# Designing a minibinder against an archaeal MarR regulator

The target is a MarR family transcriptional regulator from a Candidatus Bathyarchaeota archaeon, possibly just one domain of it. Its site is mostly helical, with a hydrophobic surface formed by tryptophan, tyrosine, phenylalanine and leucines, bordered by charged side chains.

Target sequence: MARISVFKGRDARLNKAIFWILAKQGSLTIYDLWRKLRTQRDFAYIPYNTVNRRVRALEEKGYIEKSGERKTKTGFSVKLYQLSARAYLALLLDRINLDDFIEKAPHDSIIAAISAIIFSG

Starting binder, with 63 residues and three helices: DLEEISEEEAERRAEDFLRRIRGTELGRELSIIMEGIRRRRDTFSDEEFIALYALIAGMAYLQ

Backbone model:
Amino acid sequence: MARISVFKGRDARLNKAIFWILAKQGSLTIYDLWRKLRTQRDFAYIPYNTVNRRVRALEEKGYIEKSGERKTKTGFSVKLYQLSARAYLALLLDRINLDDFIEKAPHDSIIAAISAIIFSG
Amino acid sequence: DLEEISEEEAERRAEDFLRRIRGTELGRELSIIMEGIRRRRDTFSDEEFIALYALIAGMAYLQ
């Protein structure tokens, strides 16, 4: 099955890493997200601004959304970010092999899934 | 097909599958995803939510 576009291309690894960190943690500031990315071998040297731009791009595409604010130790307010519902759907669909699903799943499960897609709005 | 899976039945099938695979990487991933989706239940219509459970339930047949 072809991967969903947010998980294709040169940003795929970083996008997926961001998605899984947020899925596991809930809401984070971009700074906290950056710190967690740096604990991963693939992103140990990732610049903060690269993460900031990636989060903003994912927000523009509707995958990440603001979820609140937190005060820093210096008293400034910083935004918290979380995955949108769209991002969780993307993660779920990324785990499905569509050819296998249609071939093997019971017809009522397939029809229910298709019906929900048709009625979404 | 005139038969549609009810929300209760879709949920039951999905939860049974998730329970069976709880110790696997896939089970851990799906549990995280579904918890996130449940926290956002109000974003989905009943039909959309049934479809999400139906997708999970259908994955049982891929194993």

All structures and binding effects here are computed, and none has been tested experimentally. Each mutant is compared with the parent, the best design so far. Edited residues belong to the binder, and the residues they contact belong to the target.

## The end of helix 2 and its loop

Which way do Leu2Ile and Arg40Asn shift affinity? Leu2, in a loop, has no steady contact. Arg40, in helix 2, forms a salt bridge with Glu65 and hydrogen bonds to Gln82 and the Leu83 backbone.

Prediction: Upward, and this mutant becomes the parent. Ile2 stays clear of the target, while Asn40 trades arginine's polar network for packing against Ala85. These contacts do not explain the gain, and neither edit can be credited alone.

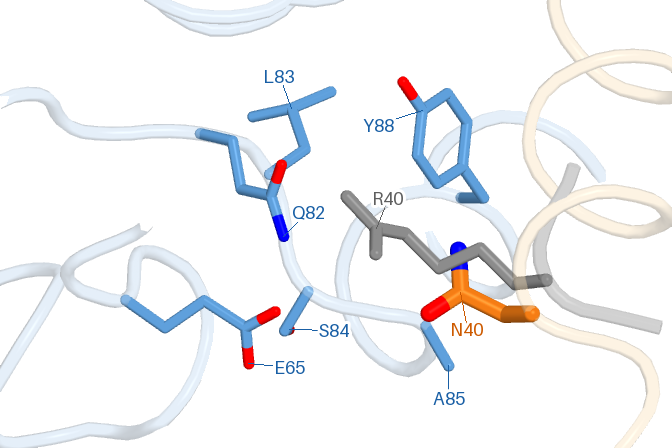
Arg40Asn near Glu65, Gln82, Leu83 and Ala85, with the old side chain gray, the new one orange and target residues blue. These views use one predicted model apiece and draw its polar contacts as dashes; the text goes by what most predictions agree on, which may be fewer bonds.

Is Phe44Met good or bad for binding? Phe44, in the loop after helix 2, rests against Ala85 and Leu89.

Prediction: Good, and the edit is carried forward. Met44 touches Ala85 and Tyr88. Binder Arg39 moves its hydrogen bond from Tyr88 to the Ala23 backbone, and binder Glu29 gains packing against Arg95. Flexible methionine may let helix 2 settle more favorably than a rigid ring does.

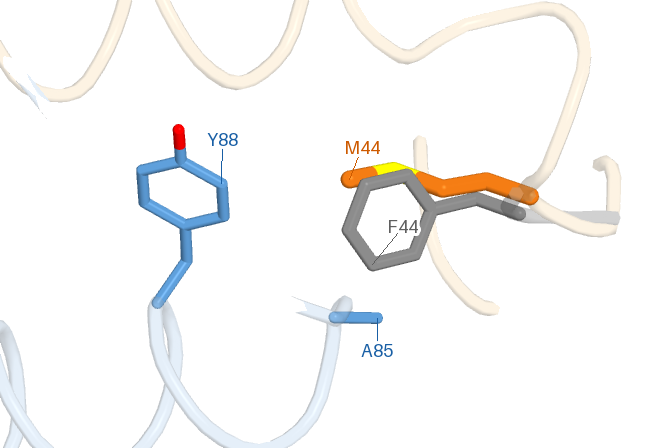
Phe44Met near target Ala85 and Tyr88, with the old binder laid onto the new pose.

## Across the three helices

Is there any binding benefit from Ile37Phe and Ala54Ile? Ile37, in helix 2, leans on Tyr88; Ala54, in helix 3, grazes Ser109 and Ala112.

Prediction: None; the pair is a liability. Phe37 adds Leu89 and Leu92, and Ile54 packs against Asp108, Ser109 and Ala112. However, binder Arg39 loses Ala23 and binder Glu29 loses its Arg95 packing, suggesting that the added bulk displaces helix 2.

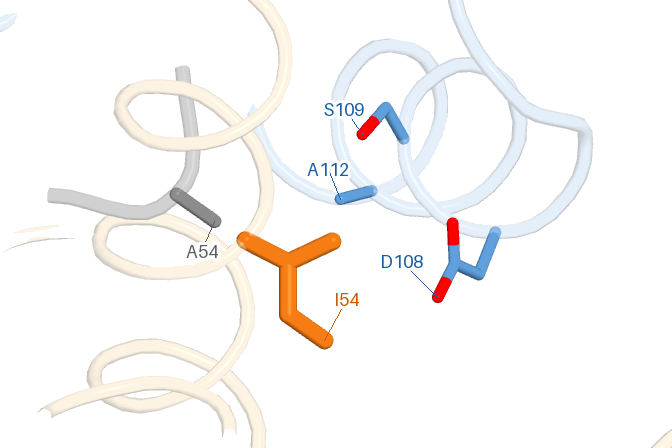
Ala54Ile near target Asp108, Ser109 and Ala112.

Do Arg13Phe, Thr43Ser and Tyr61His improve or worsen binding? Arg13, in helix 1, pairs with Asp108. Thr43, in helix 2, hydrogen bonds to Gln82, and Tyr61, in helix 3, covers Lys104, Ala105 and Pro106.

Prediction: They worsen it. Ser43 keeps the hydrogen bond, but Phe13 has no steady contact and the smaller His61 reaches only Pro106. The lost salt bridge, the reduced packing or both could be responsible.

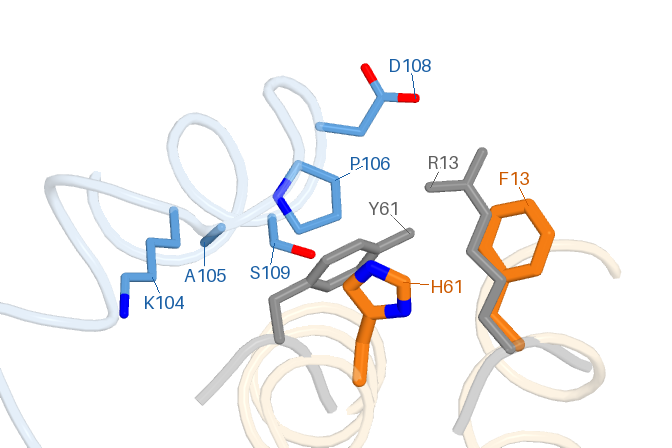
Tyr61His and Arg13Phe near target Lys104, Ala105, Pro106 and Asp108.

How would you characterize the outcome of Leu26Val? Leu26, in helix 2, only brushes Arg95.

Prediction: Impaired binding. Val26 has no steady contact, and binder Glu29 stops packing against Arg95. Leucine may support that neighboring contact, and beta-branched valine also tends to suit helices less well.

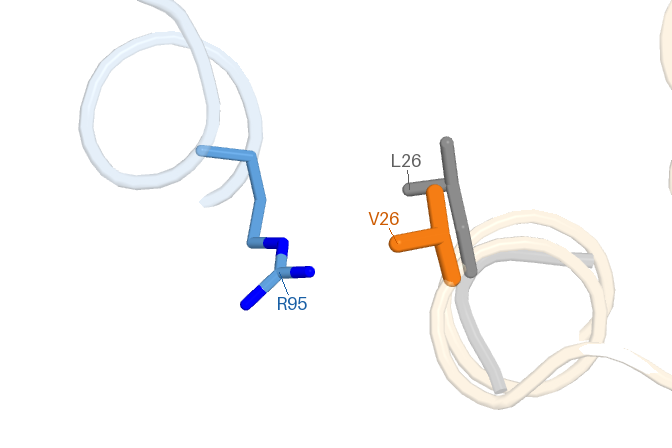
Leu26Val near target Arg95.

Which binds more strongly, the parent or the mutant with Leu52Met and Leu55Phe? In helix 3, Leu52 touches Ala85, Tyr88 and Leu89, while Leu55 meets Leu92 and Phe101.

Prediction: The parent, by a wide margin. Met52 keeps the same partners, and Phe55 extends to Leu89, Leu93, Ile96, Ala113 and Ile117. The ring may crowd this hydrophobic pocket, although its effect cannot be separated from that of Met52.

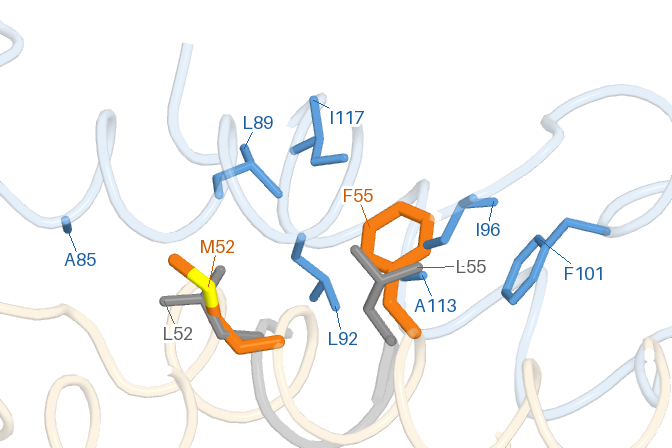
Leu55Phe and Leu52Met near target Leu89, Leu92, Ile96 and Phe101.

In which direction do Glu35Asp and Met44Phe move affinity? Glu35, in helix 2, has no steady contact; the loop's Met44 lies against Ala85 and Tyr88.

Prediction: Downward. Asp35 stays off the target, while Phe44 returns to Ala85 and Leu89 and the contact changes seen with Phe44Met reverse. This agrees with a preference for methionine, though Asp35 may contribute.

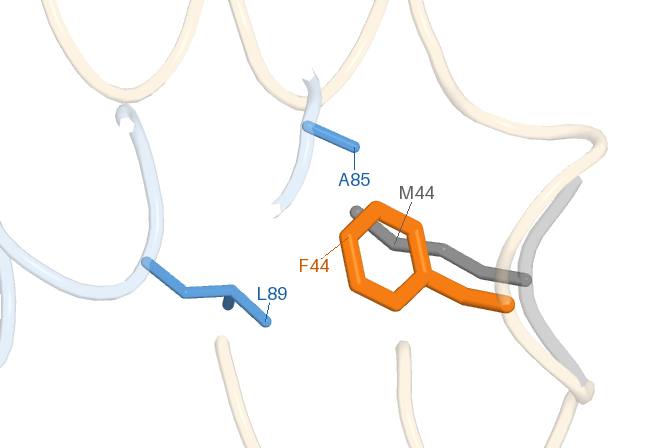
Met44Phe near target Ala85 and Leu89, with the old binder laid onto the new pose.

Are Glu47Phe and Leu62Asn good or bad for binding? At opposite ends of helix 3, Glu47 touches Phe119 and Leu62 contacts Ile96, Asp100 and Phe101.

Prediction: Bad. Phe47 adds Ser115, while Asn62 hydrogen bonds to the Phe101 backbone but loses Ile96. A polar amide may be a poor substitute for leucine on this largely nonpolar patch, though Phe47 could share the blame.

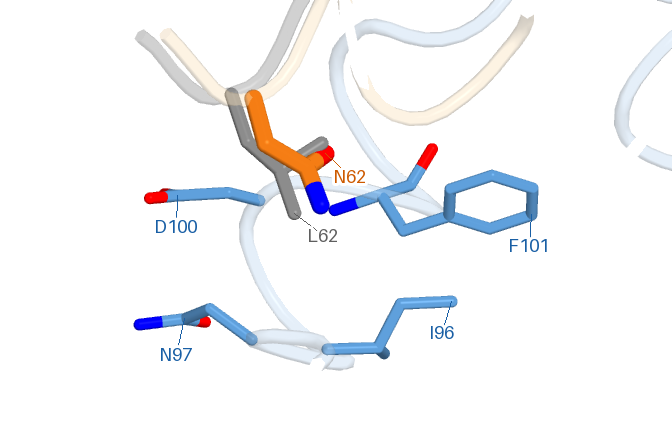
Leu62Asn near target Ile96, Asp100 and Phe101.

## Helix 2 around the target's Trp20

Does binding gain anything from Glu29Gly? Glu29, in helix 2, packs against Trp20 and Arg95 and forms a salt bridge with the latter.

Prediction: No, it is a serious liability. Gly29 scarcely reaches either residue. Removing the side chain sacrifices both packing and charge pairing, and glycine may also loosen the helix.

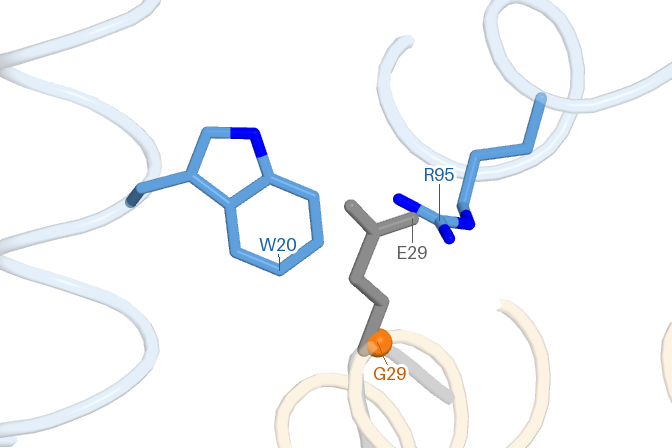
Glu29Gly near target Trp20 and Arg95.

Can you tell whether Arg28Glu, Ile33Leu and Thr43Ser improve or worsen binding? In helix 2, Arg28 has no steady contact, Ile33 meets Trp20, Leu91 and Leu92, and Thr43 hydrogen bonds to Gln82.

Prediction: They improve it, and all three enter the parent. Glu28 stays clear, Ser43 keeps its bond and Leu33 adds Tyr88. Binder Gly36 gains a backbone hydrogen bond to Tyr88, while binder Ile2 and Ile5 reach Ile111 and Asp108, respectively. Leucine's shape may fit this hydrophobic surface better, but no edit is isolated.

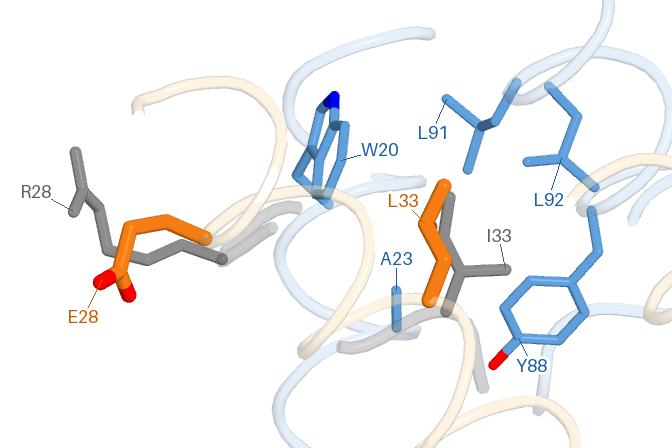
Ile33Leu and Arg28Glu near target Trp20, Tyr88, Leu91 and Leu92.

What is the binding outcome of Glu29Leu with Arg39Met? Glu29 contacts Trp20 and pairs with Arg95. Arg39, also in helix 2, hydrogen bonds to the Ala23 backbone and touches Gly26.

Prediction: Severely impaired binding. The mutant cannot be placed reliably on the target, so its contacts are unknown. Removing polar anchors at both positions is a plausible cause.

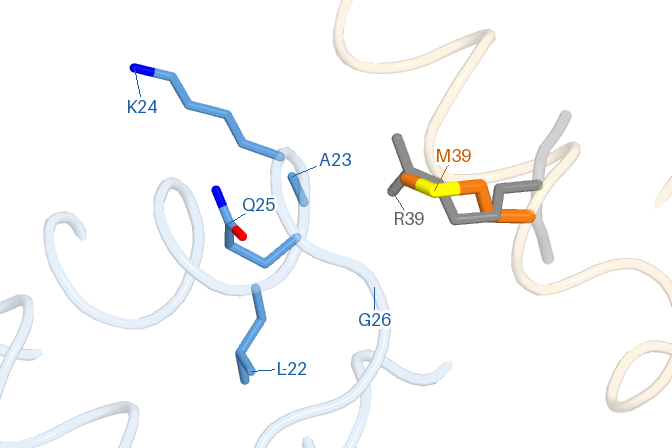
Arg39Met near target Ala23, Lys24 and Gly26.

## Around the target's Phe101 and Pro106

How does the mutant with Arg13His, Glu47Trp and Gly58Tyr rank against the parent? Arg13 pairs with Asp108 and Glu47 touches Phe119. Gly58, in helix 3, lightly contacts Phe101, Ala105 and Ser109.

Prediction: The parent binds more strongly. Tyr58 packs against Phe101, Ala105 and Pro106 and hydrogen bonds to the target backbone, but His13 and Trp47 have no steady contacts. Binder Leu55 also loses Phe101. These losses may outweigh what the ring adds.

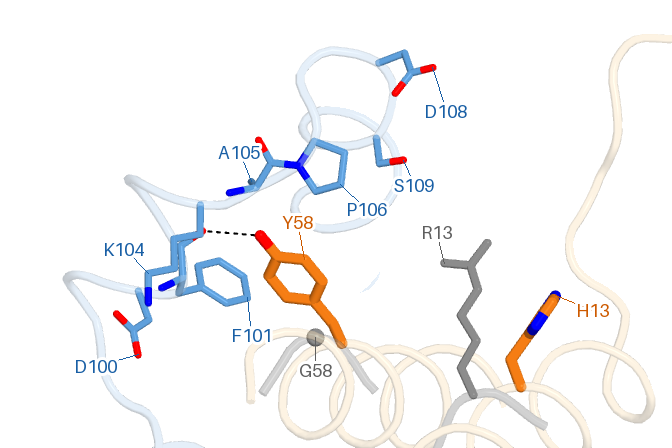
Gly58Tyr and Arg13His near target Phe101, Ala105, Pro106 and Asp108.

Where do Ile32Phe and Gly58Tyr take affinity? Ile32, in helix 2, sits against Trp20, Ala23 and Lys24; Gly58 skims Phe101, Ala105 and Ser109.

Prediction: Sharply downward. Phe32 keeps the same partners. Tyr58 again adds packing and backbone hydrogen bonds, while binder Tyr61 loses Lys104 and Ala105. Both Tyr58 mutants disturb a neighbor, suggesting little room there, though Phe32 may also fit poorly.

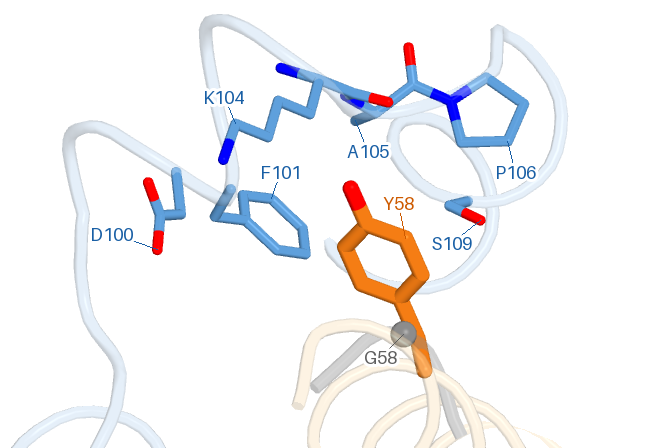
Gly58Tyr near target Phe101, Lys104, Ala105 and Pro106.

## The binding faces of helices 2 and 3

Is Glu29Leu alone good or bad for binding? Glu29 lies against Trp20 and forms the salt bridge with Arg95.

Prediction: Very bad. Leu29 keeps Trp20 but loses Arg95. Since leucine suits helices and still packs here, the pairing with Arg95 is probably what both Leu29 and Gly29 lack.

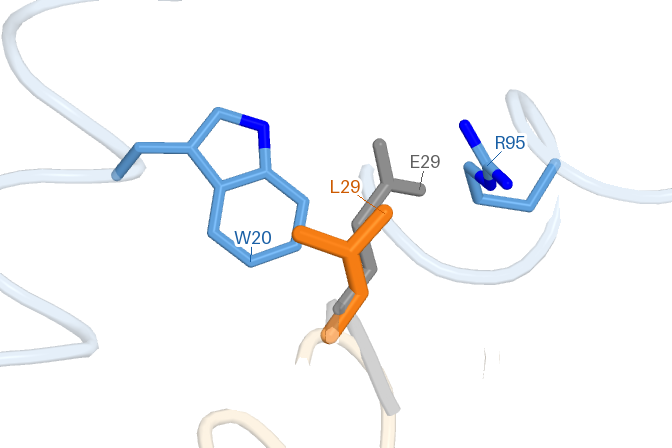
Glu29Leu near target Trp20 and Arg95.

Do Ile37Leu and Glu47Val offer any binding benefit? Ile37 rests on Tyr88 and Glu47 on Phe119.

Prediction: None; together they do substantial harm. Both new side chains keep the same partners, so the contacts leave this large drop unexplained.

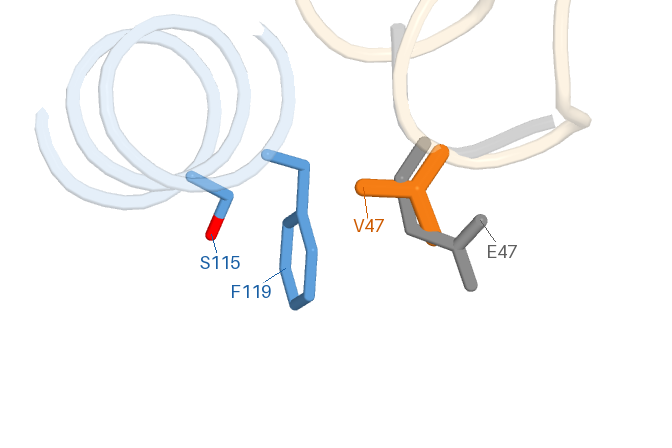
Glu47Val near target Ser115 and Phe119.

Will Leu26Ala, Leu33Gly and Gly36Tyr improve or worsen binding? Along helix 2, Leu26 grazes Arg95, Leu33 meets Trp20, Tyr88, Leu91 and Leu92, and the Gly36 backbone hydrogen bonds to Tyr88.

Prediction: They worsen it greatly, and no dependable bound structure emerges. Gly33 removes a central hydrophobic side chain, Tyr36 adds bulk where the backbone approaches the target, and Ala26 shortens a possible support. Any of these could contribute.

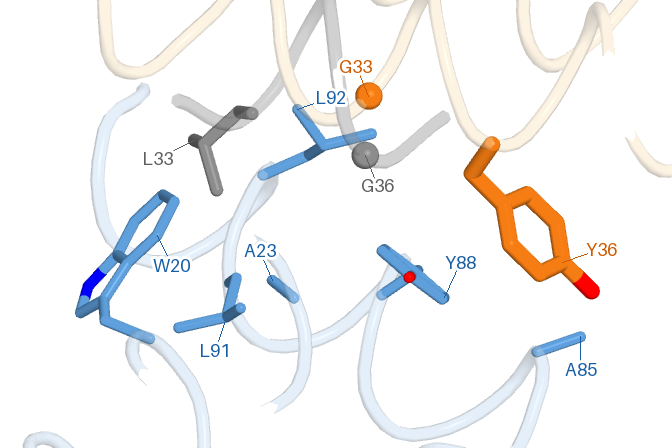
Leu33Gly and Gly36Tyr near target Trp20, Tyr88, Leu91 and Leu92.

How would you describe binding after Ile5Arg, Ala51Thr and Leu55Phe? Ile5, in a loop, touches Asp108. In helix 3, Ala51 meets Ala116, and Leu55 contacts Leu92, Phe101 and Ala113.

Prediction: Strongly impaired. Arg5 forms no steady contact, Thr51 shifts to Ala112, and Phe55 adds Leu93 and Ile96. Binder Glu47 loses Phe119. Both Phe55 mutants fare much worse, which is consistent with crowding, although neither isolates that edit.

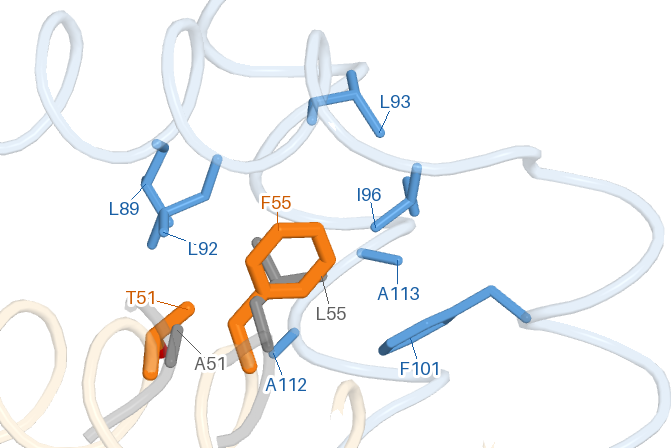
Leu55Phe and Ala51Thr near target Leu92, Ile96, Phe101 and Ala112.

## What this target wants from a binder

The best design carries Leu2Ile, Arg28Glu, Ile33Leu, Arg40Asn, Thr43Ser and Phe44Met. It is predicted to bind far better than the starting binder, with a confidently modeled interface.

Final binder: DIEEISEEEAERRAEDFLRRIRGTELGEELSILMEGIRRNRDSMSDEEFIALYALIAGMAYLQ

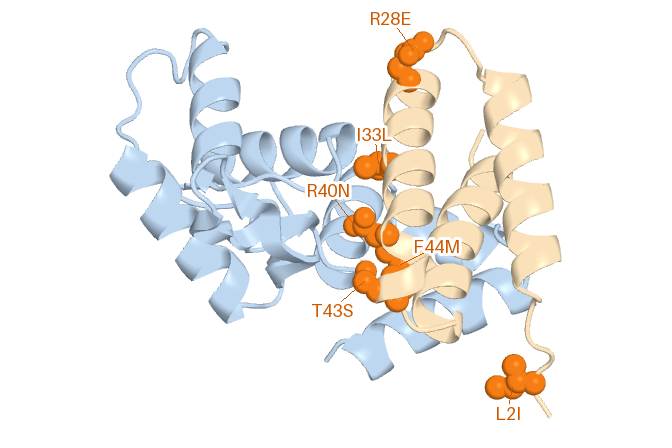
The final complex, with the target pale blue, the binder pale orange and side chains that differ from the start as orange spheres.

The predictions most clearly favor three binder residues tested through single edits: an acidic Glu29 facing target Arg95, flexible Met44 against target Ala85 and Tyr88, and Leu26 rather than valine.

Evidence from combined edits is less specific, but favors an aliphatic core. Binder Ile32, Leu33 and Ile37 cover the target's surface from Trp20 to Tyr88, while binder Leu52, Leu55 and Leu62 follow its Leu89, Leu92, Ile96 and Phe101. At the edges, the favored design keeps Arg13 by target Asp108, Arg39 by the target's Ala23 backbone, Glu47 by target Phe119 and Tyr61 over target Pro106.

The predictions argue against removing the charge at binder position 29. More tentatively, they favor keeping positions 36, 51, 54 and 58 small and avoiding aromatic rings at 32, 37 and 55. Extra contacts from larger side chains repeatedly accompany weaker predicted binding, so fit appears to matter more than bulk.